The target was a plant protein from the Pentapetalae, annotated as containing a beta-catenin-like protein 1 N-terminal domain. Its site was largely helical, with a stretch rich in acidic residues beside a patch of leucine and tyrosine side chains.

Target sequence: MLSFAFGVIPVSKKNKKKGFKEELEERLISLIASLFGGILRGSRRERLLIKFVEHECEKIDRLMELYMRYSNRVKAETERLNDIELDDLEMDEEEKYNRKLDSGLYTLQLIAVILGHLWTSEHPQMRARIELLLKQNKLSRKDVKDVLQEYHGNVGDLEGPEEKERAQSKIQKFISAF

The starting binder was an antibody Fv: VH: QVQLVQSGAEVKKPGASVKVSCKASGYISIHSLIHWVRQAPGQGLEYMGWIRQFFGRTNYAQKFQGRVTMTRDTSISTVYMEVRRLRSDDTAVYYCATTLRRNTVWGQGTLVTVSS VL: DIVMTQSPSSLSASVGDRVTITCRASQNIGGYLHWYQHEPGKAPKLLIYAAGRLAGGVTSRFSGSGSGTDFTLTISTLQPEDFATYYCLQKKSGPWTFGGGTKVDIK

Computed backbone of the complex, before any changes:
Amino acid sequence: MLSFAFGVIPVSKKNKKKGFKEELEERLISLIASLFGGILRGSRRERLLIKFVEHECEKIDRLMELYMRYSNRVKAETERLNDIELDDLEMDEEEKYNRKLDSGLYTLQLIAVILGHLWTSEHPQMRARIELLLKQNKLSRKDVKDVLQEYHGNVGDLEGPEEKERAQSKIQKFISAF
Amino acid sequence: QVQLVQSGAEVKKPGASVKVSCKASGYISIHSLIHWVRQAPGQGLEYMGWIRQFFGRTNYAQKFQGRVTMTRDTSISTVYMEVRRLRSDDTAVYYCATTLRRNTVWGQGTLVTVSS
Amino acid sequence: DIVMTQSPSSLSASVGDRVTITCRASQNIGGYLHWYQHEPGKAPKLLIYAAGRLAGGVTSRFSGSGSGTDFTLTISTLQPEDFATYYCLQKKSGPWTFGGGTKVDIK
Repeated sequence: MLSFAFGVIPVSKKNKKKGFKEELEERLISLIASLFGGILRGSRRERLLIKFVEHECEKIDRLMELYMRYSNRVKAETERLNDIELDDLEMDEEEKYNRKLDSGLYTLQLIAVILGHLWTSEHPQMRARIELLLKQNKLSRKDVKDVLQEYHGNVGDLEGPEEKERAQSKIQKFISAF
Repeated sequence: QVQLVQSGAEVKKPGASVKVSCKASGYISIHSLIHWVRQAPGQGLEYMGWIRQFFGRTNYAQKFQGRVTMTRDTSISTVYMEVRRLRSDDTAVYYCATTLRRNTVWGQGTLVTVSS
Repeated sequence: DIVMTQSPSSLSASVGDRVTITCRASQNIGGYLHWYQHEPGKAPKLLIYAAGRLAGGVTSRFSGSGSGTDFTLTISTLQPEDFATYYCLQKKSGPWTFGGGTKVDIK
């Protein structure tokens, strides 16, 4: 399961293989975020976390590569929307946000959530690796905090205000730990 | 081609609740907004609010705060709108809608009749 | 909520007439004003978006103008299929708000 998100993909389909691989990666990122959200403690959580330490944190390297890919796509789309805004009054701010989410902002937010889980696990090896990779990409922990803050604002109240507060509190703990 | 398909007509008694579904047929972004609008007999169009599908974030028009709840099930591309404590003046055709670039796609409408 | 005041509430006209409908916003909405045509039993149909831009597939008999708080929809030469109710809609800020509608009846 985790192997698909980190570049281990079945032998390729030639047509649309770039789009197919990306779609599979996005699905796996979503699954990983869901697993961390559902496995809160105990030996199952420790086994999940160990997968990110294995092989010199290879899965963290891949996660950061994906982070940069989606961060760059969101930046490009944001620049395009600023130009369109001058000429197209059809889209309000909520519709523009839809375009950003589609361009990769949603997946970027999920990657930040996964990084939050890894960071708050307090494994020194994972923290050191994440910090190194952020620095290598000319980013800081503040960049991840900013993505998490936006995700915090997206939490709806579908399960009621109590569940919303619990979800937001969890995200706030990630933000505080970075 | 994107279509929004709504659940069928309903008859309810005052005080009951109604939950109308809106399912997307064809591709739309899971992040898009689904809007709800109603029209009572002999009245104009009345905006009720929106839900951002995947995240479930909602925004309700002031008149409907506290009586309307919008939810979603992204696995079947469906949004729900529920009106509680129904009154006779809630009798209306309820529409869902989503905005694509330069175009708005509307559901076919769902007649909800509230009578004793 | 932004209040949209639409006038007239109804009018009677003949085929070939020039019809003008106005919409006033309670606060500045820039150009975030849209016009819809609605016939009973059908979904609303977008005619004009962003105050003056013609929606796809809509005949050029329809035109829109205005910005800020005052907006106008014009039907240059009324046709039999144009007898419907027309609504303005603001999308400047949530929630959307509709005008009260203008019913265009056959004279």

All structures and binding outcomes here were computational estimates, and none was measured. Binder residues carry HC or LC, for heavy or light chain, and are numbered sequentially along each chain. Unprefixed residues belong to the target.

The starting Fv served as the working design. In its model, HC Arg52 formed a salt bridge with Glu94, HC His31, HC Phe54 and HC Phe55 gathered around Tyr106, and the light chain rested against Asp87 and Leu89.

With HC Ile51 to Met and HC Phe55 to Tyr, predicted affinity went down. HC Ile51 had only grazed Leu158, while HC Phe55 had nestled among Leu101, Tyr106, Tyr151 and Asn154. The variant could not be placed reliably, leaving the cause unclear.

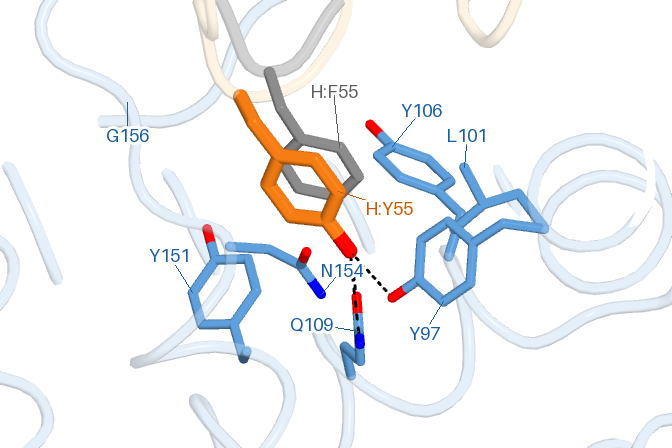
HC Phe55 to Tyr with Leu101, Tyr106 and Tyr151; in the close-ups, old side chains are gray, new ones orange and target residues blue. Throughout, dashed lines are the polar contacts of just the one model drawn; the text goes by what most predictions agree on, which may be fewer bonds.

Grafting HC His31 to Tyr and HC Phe55 to Tyr onto the working design left its predicted grip about the same. HC His31 had lain against Leu101, Asp102 and Tyr106. Both mutations preserved a ring, but the new contacts were uncertain, and neither was kept.

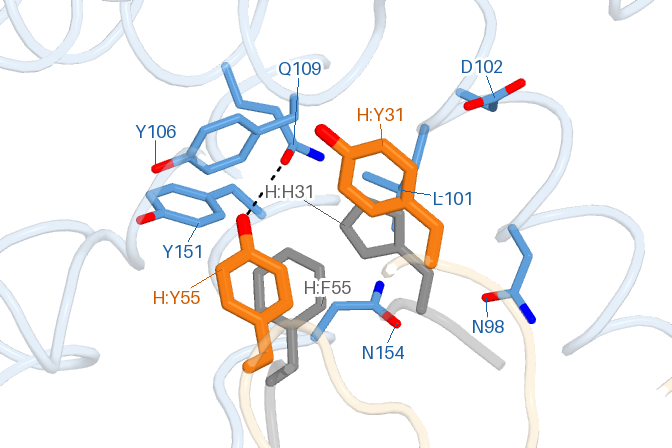
HC His31 to Tyr and HC Phe55 to Tyr with Leu101, Asp102 and Tyr106.

The design with HC Tyr27 to Arg and HC Arg102 to Gly showed poorer predicted binding. HC Tyr27 had made no steady contact and HC Arg102 had merely brushed Glu90, so the old contacts explained little, and no dependable pose emerged.

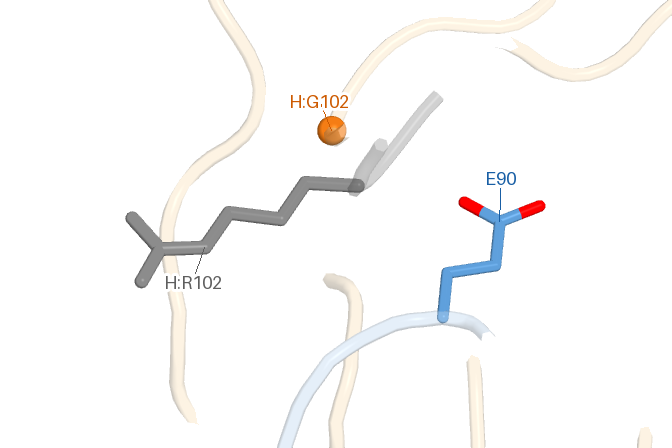
HC Arg102 to Gly with Glu90.

With HC Ser32 to Glu and LC Tyr49 to Phe, predicted recognition improved, and this became the working design. LC Tyr49 had only skimmed Glu90, whereas LC Phe49 packed against Leu89, a natural partner for a nonpolar ring. HC Glu32 traded a faint contact with Asn98 for a seemingly unfavorable spot near the like-charged Asp102. Elsewhere, HC His35 and HC Thr99 gained hydrogen bonds to Glu95, and HC Phe55 gained a backbone bond to Gly156. Neither mutation could be credited alone.

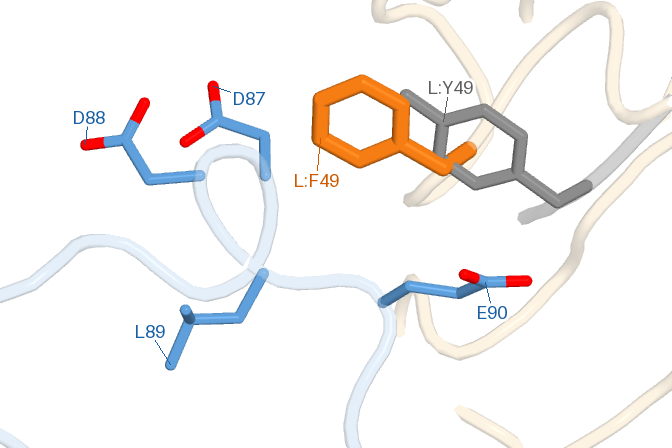
LC Tyr49 to Phe with Leu89 and Glu90.

Under HC Tyr27 to Arg, HC Arg102 to Gly and LC Gly94 to Asn, the modelled interface became far weaker. Of the original residues, only HC Tyr27 had even a light hold on the target, at Val11 and Ser12. With no credible pose, contacts could not account for the drop.

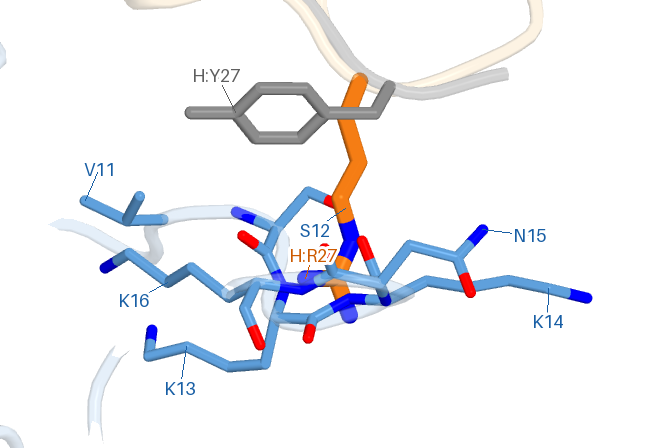
HC Tyr27 to Arg, laid onto the earlier pose, with Val11 and Ser12.

When HC Glu32 to Thr, HC Arg57 to Asn and HC Arg101 to Asn were applied, predicted binding weakened sharply. HC Arg57 had packed against Asn154, while HC Glu32 and HC Arg101 had sat near like charges, Asp102 and Arg80 respectively. Removing those apparent repulsions was not enough, and the new placement was uncertain.

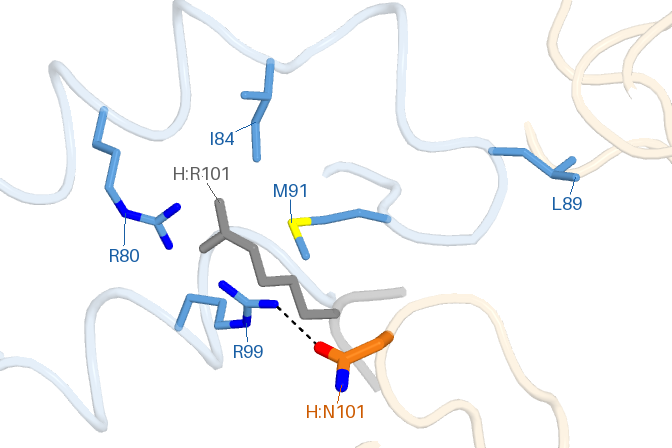
HC Arg101 to Asn with Arg80 and Arg99.

For HC Tyr27 to Arg, HC Phe55 to Leu and HC Arg101 to Phe, computed affinity fell steeply. HC Phe55 had contacted Leu101, Tyr151 and Asn154, and leucine may have filled that space less well than a flat ring. No reliable pose confirmed this, and both accompanying positions had featured in earlier losses.

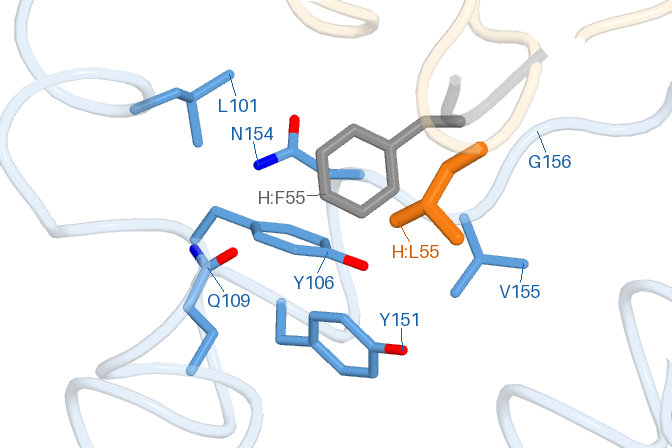
HC Phe55 to Leu with Leu101, Tyr151 and Asn154.

Adding LC Gly31 to Gln, LC Tyr32 to Phe and LC Phe49 to Tyr greatly loosened the predicted grip. LC Gly31 had lacked steady contacts, and LC Tyr32 had grazed Met91, Glu93 and Lys96. Restoring the hydroxyl at LC 49 may have disturbed packing against Leu89, though the variant's pose was unresolved.

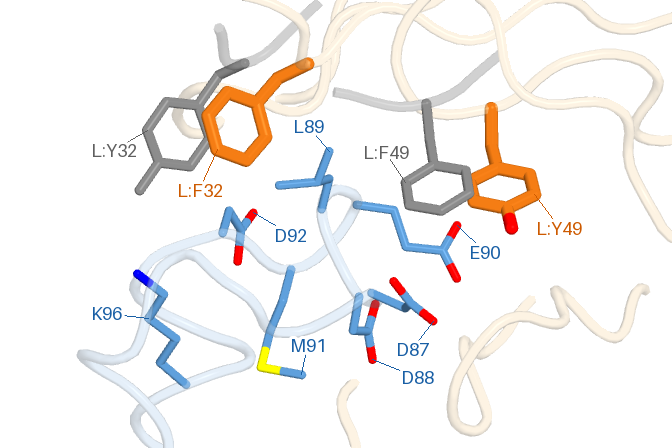
LC Tyr32 to Phe and LC Phe49 to Tyr with Leu89, Met91 and Lys96.

The design with HC His31 to Tyr and HC Ile51 to Met showed much poorer predicted binding and no trustworthy pose. HC His31 had packed against Leu101 and Tyr106, its backbone bonded to Asn98. HC Ile51 scarcely reached Leu158, but methionine had now figured in two losses, perhaps because it supported the surrounding loop differently.

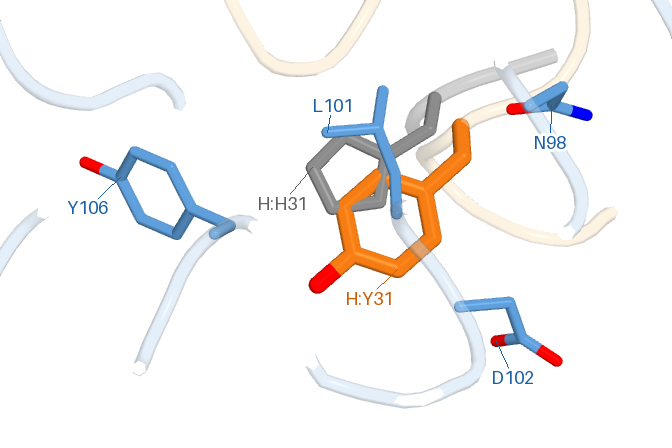
HC His31 to Tyr with Asn98, Leu101 and Tyr106.

With HC Thr104 to Ile and LC Arg53 to Gly, modelled recognition was far poorer. HC Thr104 had hydrogen-bonded to Glu90, which an isoleucine side chain cannot do, while LC Arg53 no longer had a steady partner. The lost hydroxyl was a possible cause, but there was no firm pose to check.

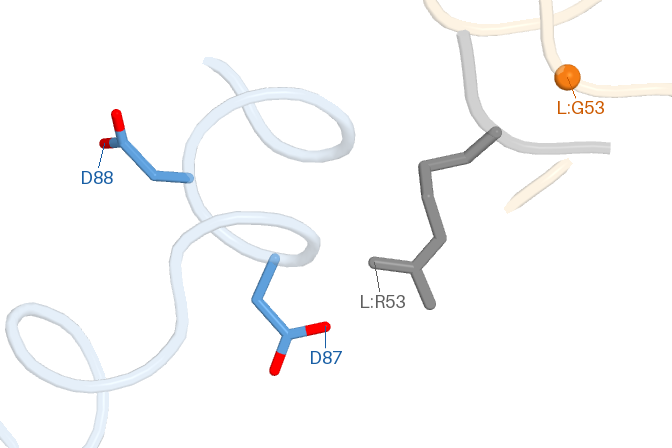
LC Arg53 to Gly with Asp87 and Asp88.

Under LC Tyr32 to Ile, LC Phe49 to Asn and LC Arg53 to Asn, the predicted interface became much weaker. Two rings disappeared, including the one against Leu89, for which a small polar asparagine seemed a poor substitute. The replacements could not be positioned with confidence.

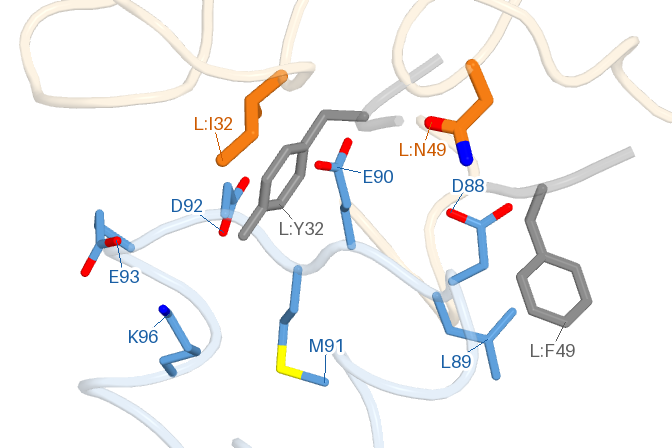
LC Tyr32 to Ile and LC Phe49 to Asn with Leu89, Met91 and Lys96.

When HC His31 to Tyr, HC Phe54 to Val and HC Arg57 to Asn were applied, predicted binding strengthened greatly, giving a new working design. HC Tyr31 retained the histidine's contacts and added packing against Asn98 and Asp102. HC Val54 gave up Phe6 but stayed on Tyr106, and HC Asn57 stayed on Asn154. HC Glu32 no longer crowded Asp102, although hydrogen bonds from HC Ser29 to Asp102 and HC Thr104 to Glu90 were lost. Since HC Tyr31 had brought no gain in earlier combinations, the smaller valine may have made room for it.

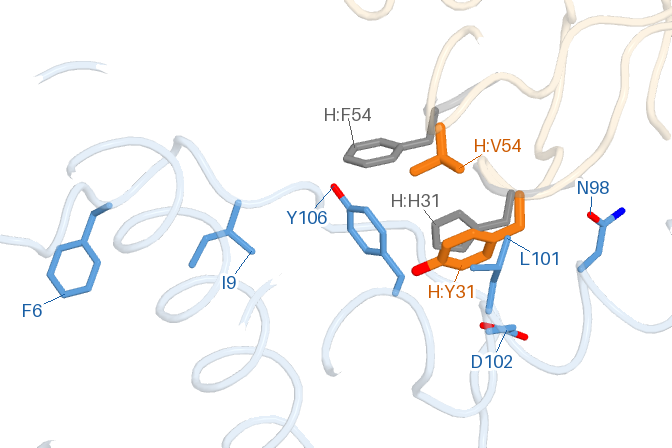
HC His31 to Tyr and HC Phe54 to Val with Phe6, Leu101 and Tyr106.

With HC Phe55 to Tyr and LC Arg53 to Tyr, predicted affinity went up, and both were carried forward. HC Tyr55 preserved its predecessor's packing and hydrogen-bonded to Gln109, while the backbone bond to Gly156 disappeared. LC Tyr53 packed against Leu86, where arginine had only brushed Asp88. The pose shifted, bringing HC Arg101 near Arg80 again. Earlier designs with HC Tyr55 had not improved, so any benefit from it probably depended on its surroundings.

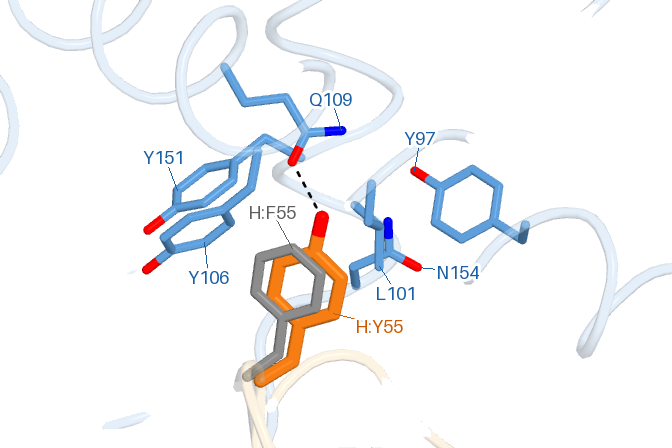
HC Phe55 to Tyr with Tyr106, Gln109 and Tyr151.

Grafting on HC Glu32 to Thr and LC Tyr53 to Arg left the predicted grip essentially unchanged, and the working design stood. HC Glu32 had by now acquired a salt bridge to Arg99 and a hydrogen bond to Asn98, whereas threonine only grazed Asn98. LC Arg53 exchanged Leu86 packing for salt bridges to Asp88 and Glu90. As the pose moved, contacts around Glu94 and Glu95 were reshuffled, and gains and losses appeared to cancel.

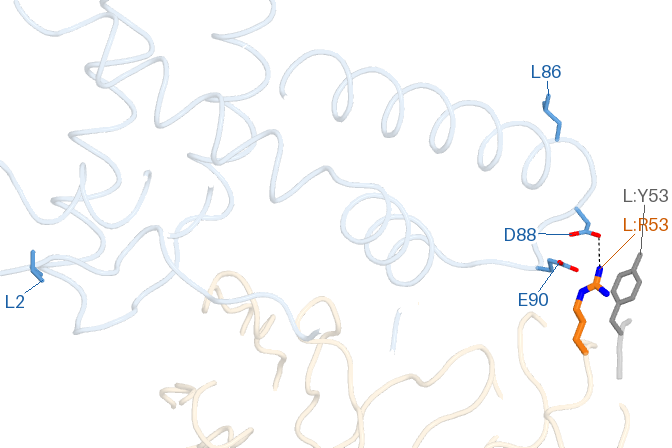
LC Tyr53 to Arg with Leu86, Asp88 and Glu90.

The design with HC Ile51 to Met and HC Leu100 to Tyr showed poorer predicted binding. HC Leu100 had just touched Glu90, and neither new residue made steady contact. The effect seemed indirect: the pose shifted, adding some packing at Glu90 and Asp92 but losing the bridge from HC Glu32 to Arg99 and the packing of HC Leu33 and HC Thr99 against Glu95.

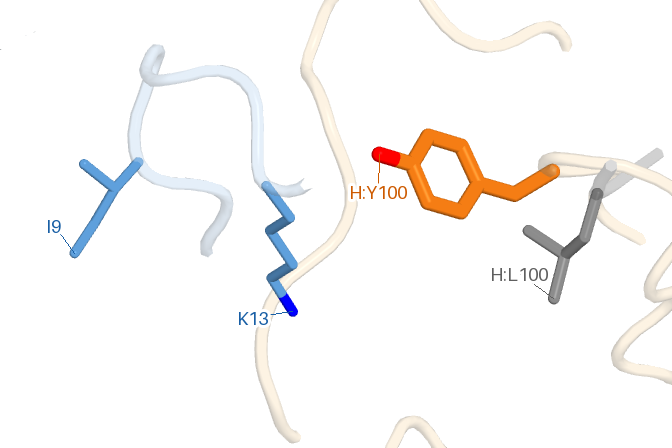
HC Leu100 to Tyr with Ile9 and Lys13.

With HC Tyr55 to Arg and HC Arg102 to Leu, predicted recognition was far poorer, and no convincing pose remained. The first mutation put a charge where a ring had packed against Leu101, Tyr106 and Tyr151. The second removed the charge that had come to pair with Asp87 and Glu90. Either could plausibly explain the loss.

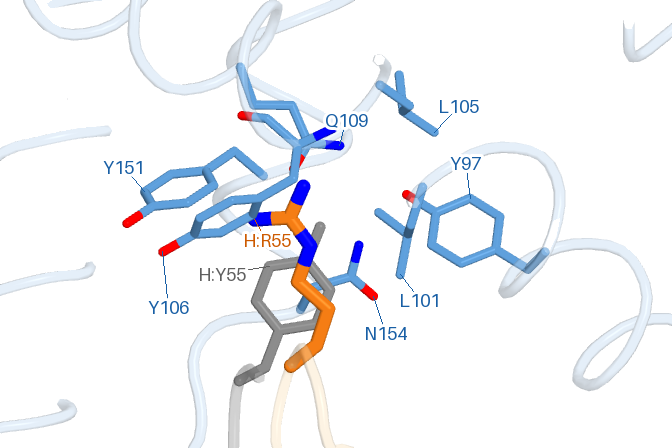
HC Tyr55 to Arg, laid onto the earlier pose, with Leu101, Tyr106 and Tyr151.

The best design overall therefore carried HC Tyr31, Glu32, Val54, Tyr55 and Asn57, together with LC Phe49 and Tyr53. Its interface was modelled with confidence, and its predicted binding was far better than the start's.

Its sequence was: VH: QVQLVQSGAEVKKPGASVKVSCKASGYISIYELIHWVRQAPGQGLEYMGWIRQVYGNTNYAQKFQGRVTMTRDTSISTVYMEVRRLRSDDTAVYYCATTLRRNTVWGQGTLVTVSS VL: DIVMTQSPSSLSASVGDRVTITCRASQNIGGYLHWYQHEPGKAPKLLIFAAGYLAGGVTSRFSGSGSGTDFTLTISTLQPEDFATYYCLQKKSGPWTFGGGTKVDIK

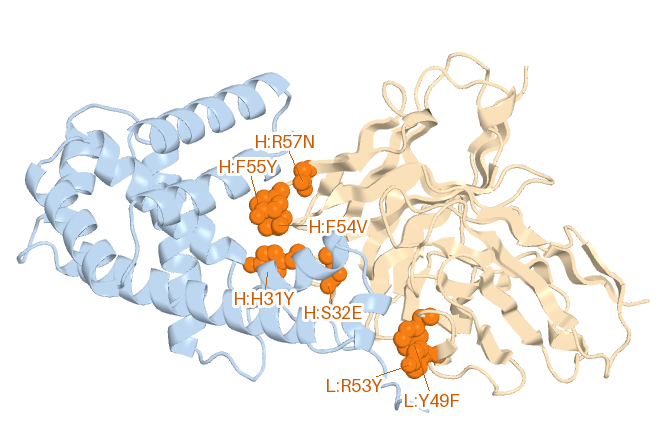
The whole final complex, with the target pale blue, the binder pale orange and side chains that differ from the start as orange spheres.

Taken together, the predictions favored aromatic rings at HC 31 and HC 55 against the Leu101 and Tyr106 patch, with a compact valine at HC 54 and an asparagine at HC 57 bonding to the backbone of Asn154. Leu86 suited LC Phe49 and LC Tyr53, although arginine at LC 53 did about as well when paired with HC Thr32. The acidic stretch was met by positive or polar side chains: HC Arg52 at Glu94, HC Arg102 at Asp87 and Glu90, LC Tyr32 at Asp88, and HC Thr99 and LC Lys91 at Glu95. HC Glu32 supplied the opposite charge for Arg99.

The predictions disfavored designs with methionine at HC 51, arginine at HC 27, a nonaromatic residue at HC 55, or replacements for HC Arg101, HC Arg102, LC Tyr32 or LC Phe49. Because every mutation came with others, these preferences applied most securely to the combinations tried.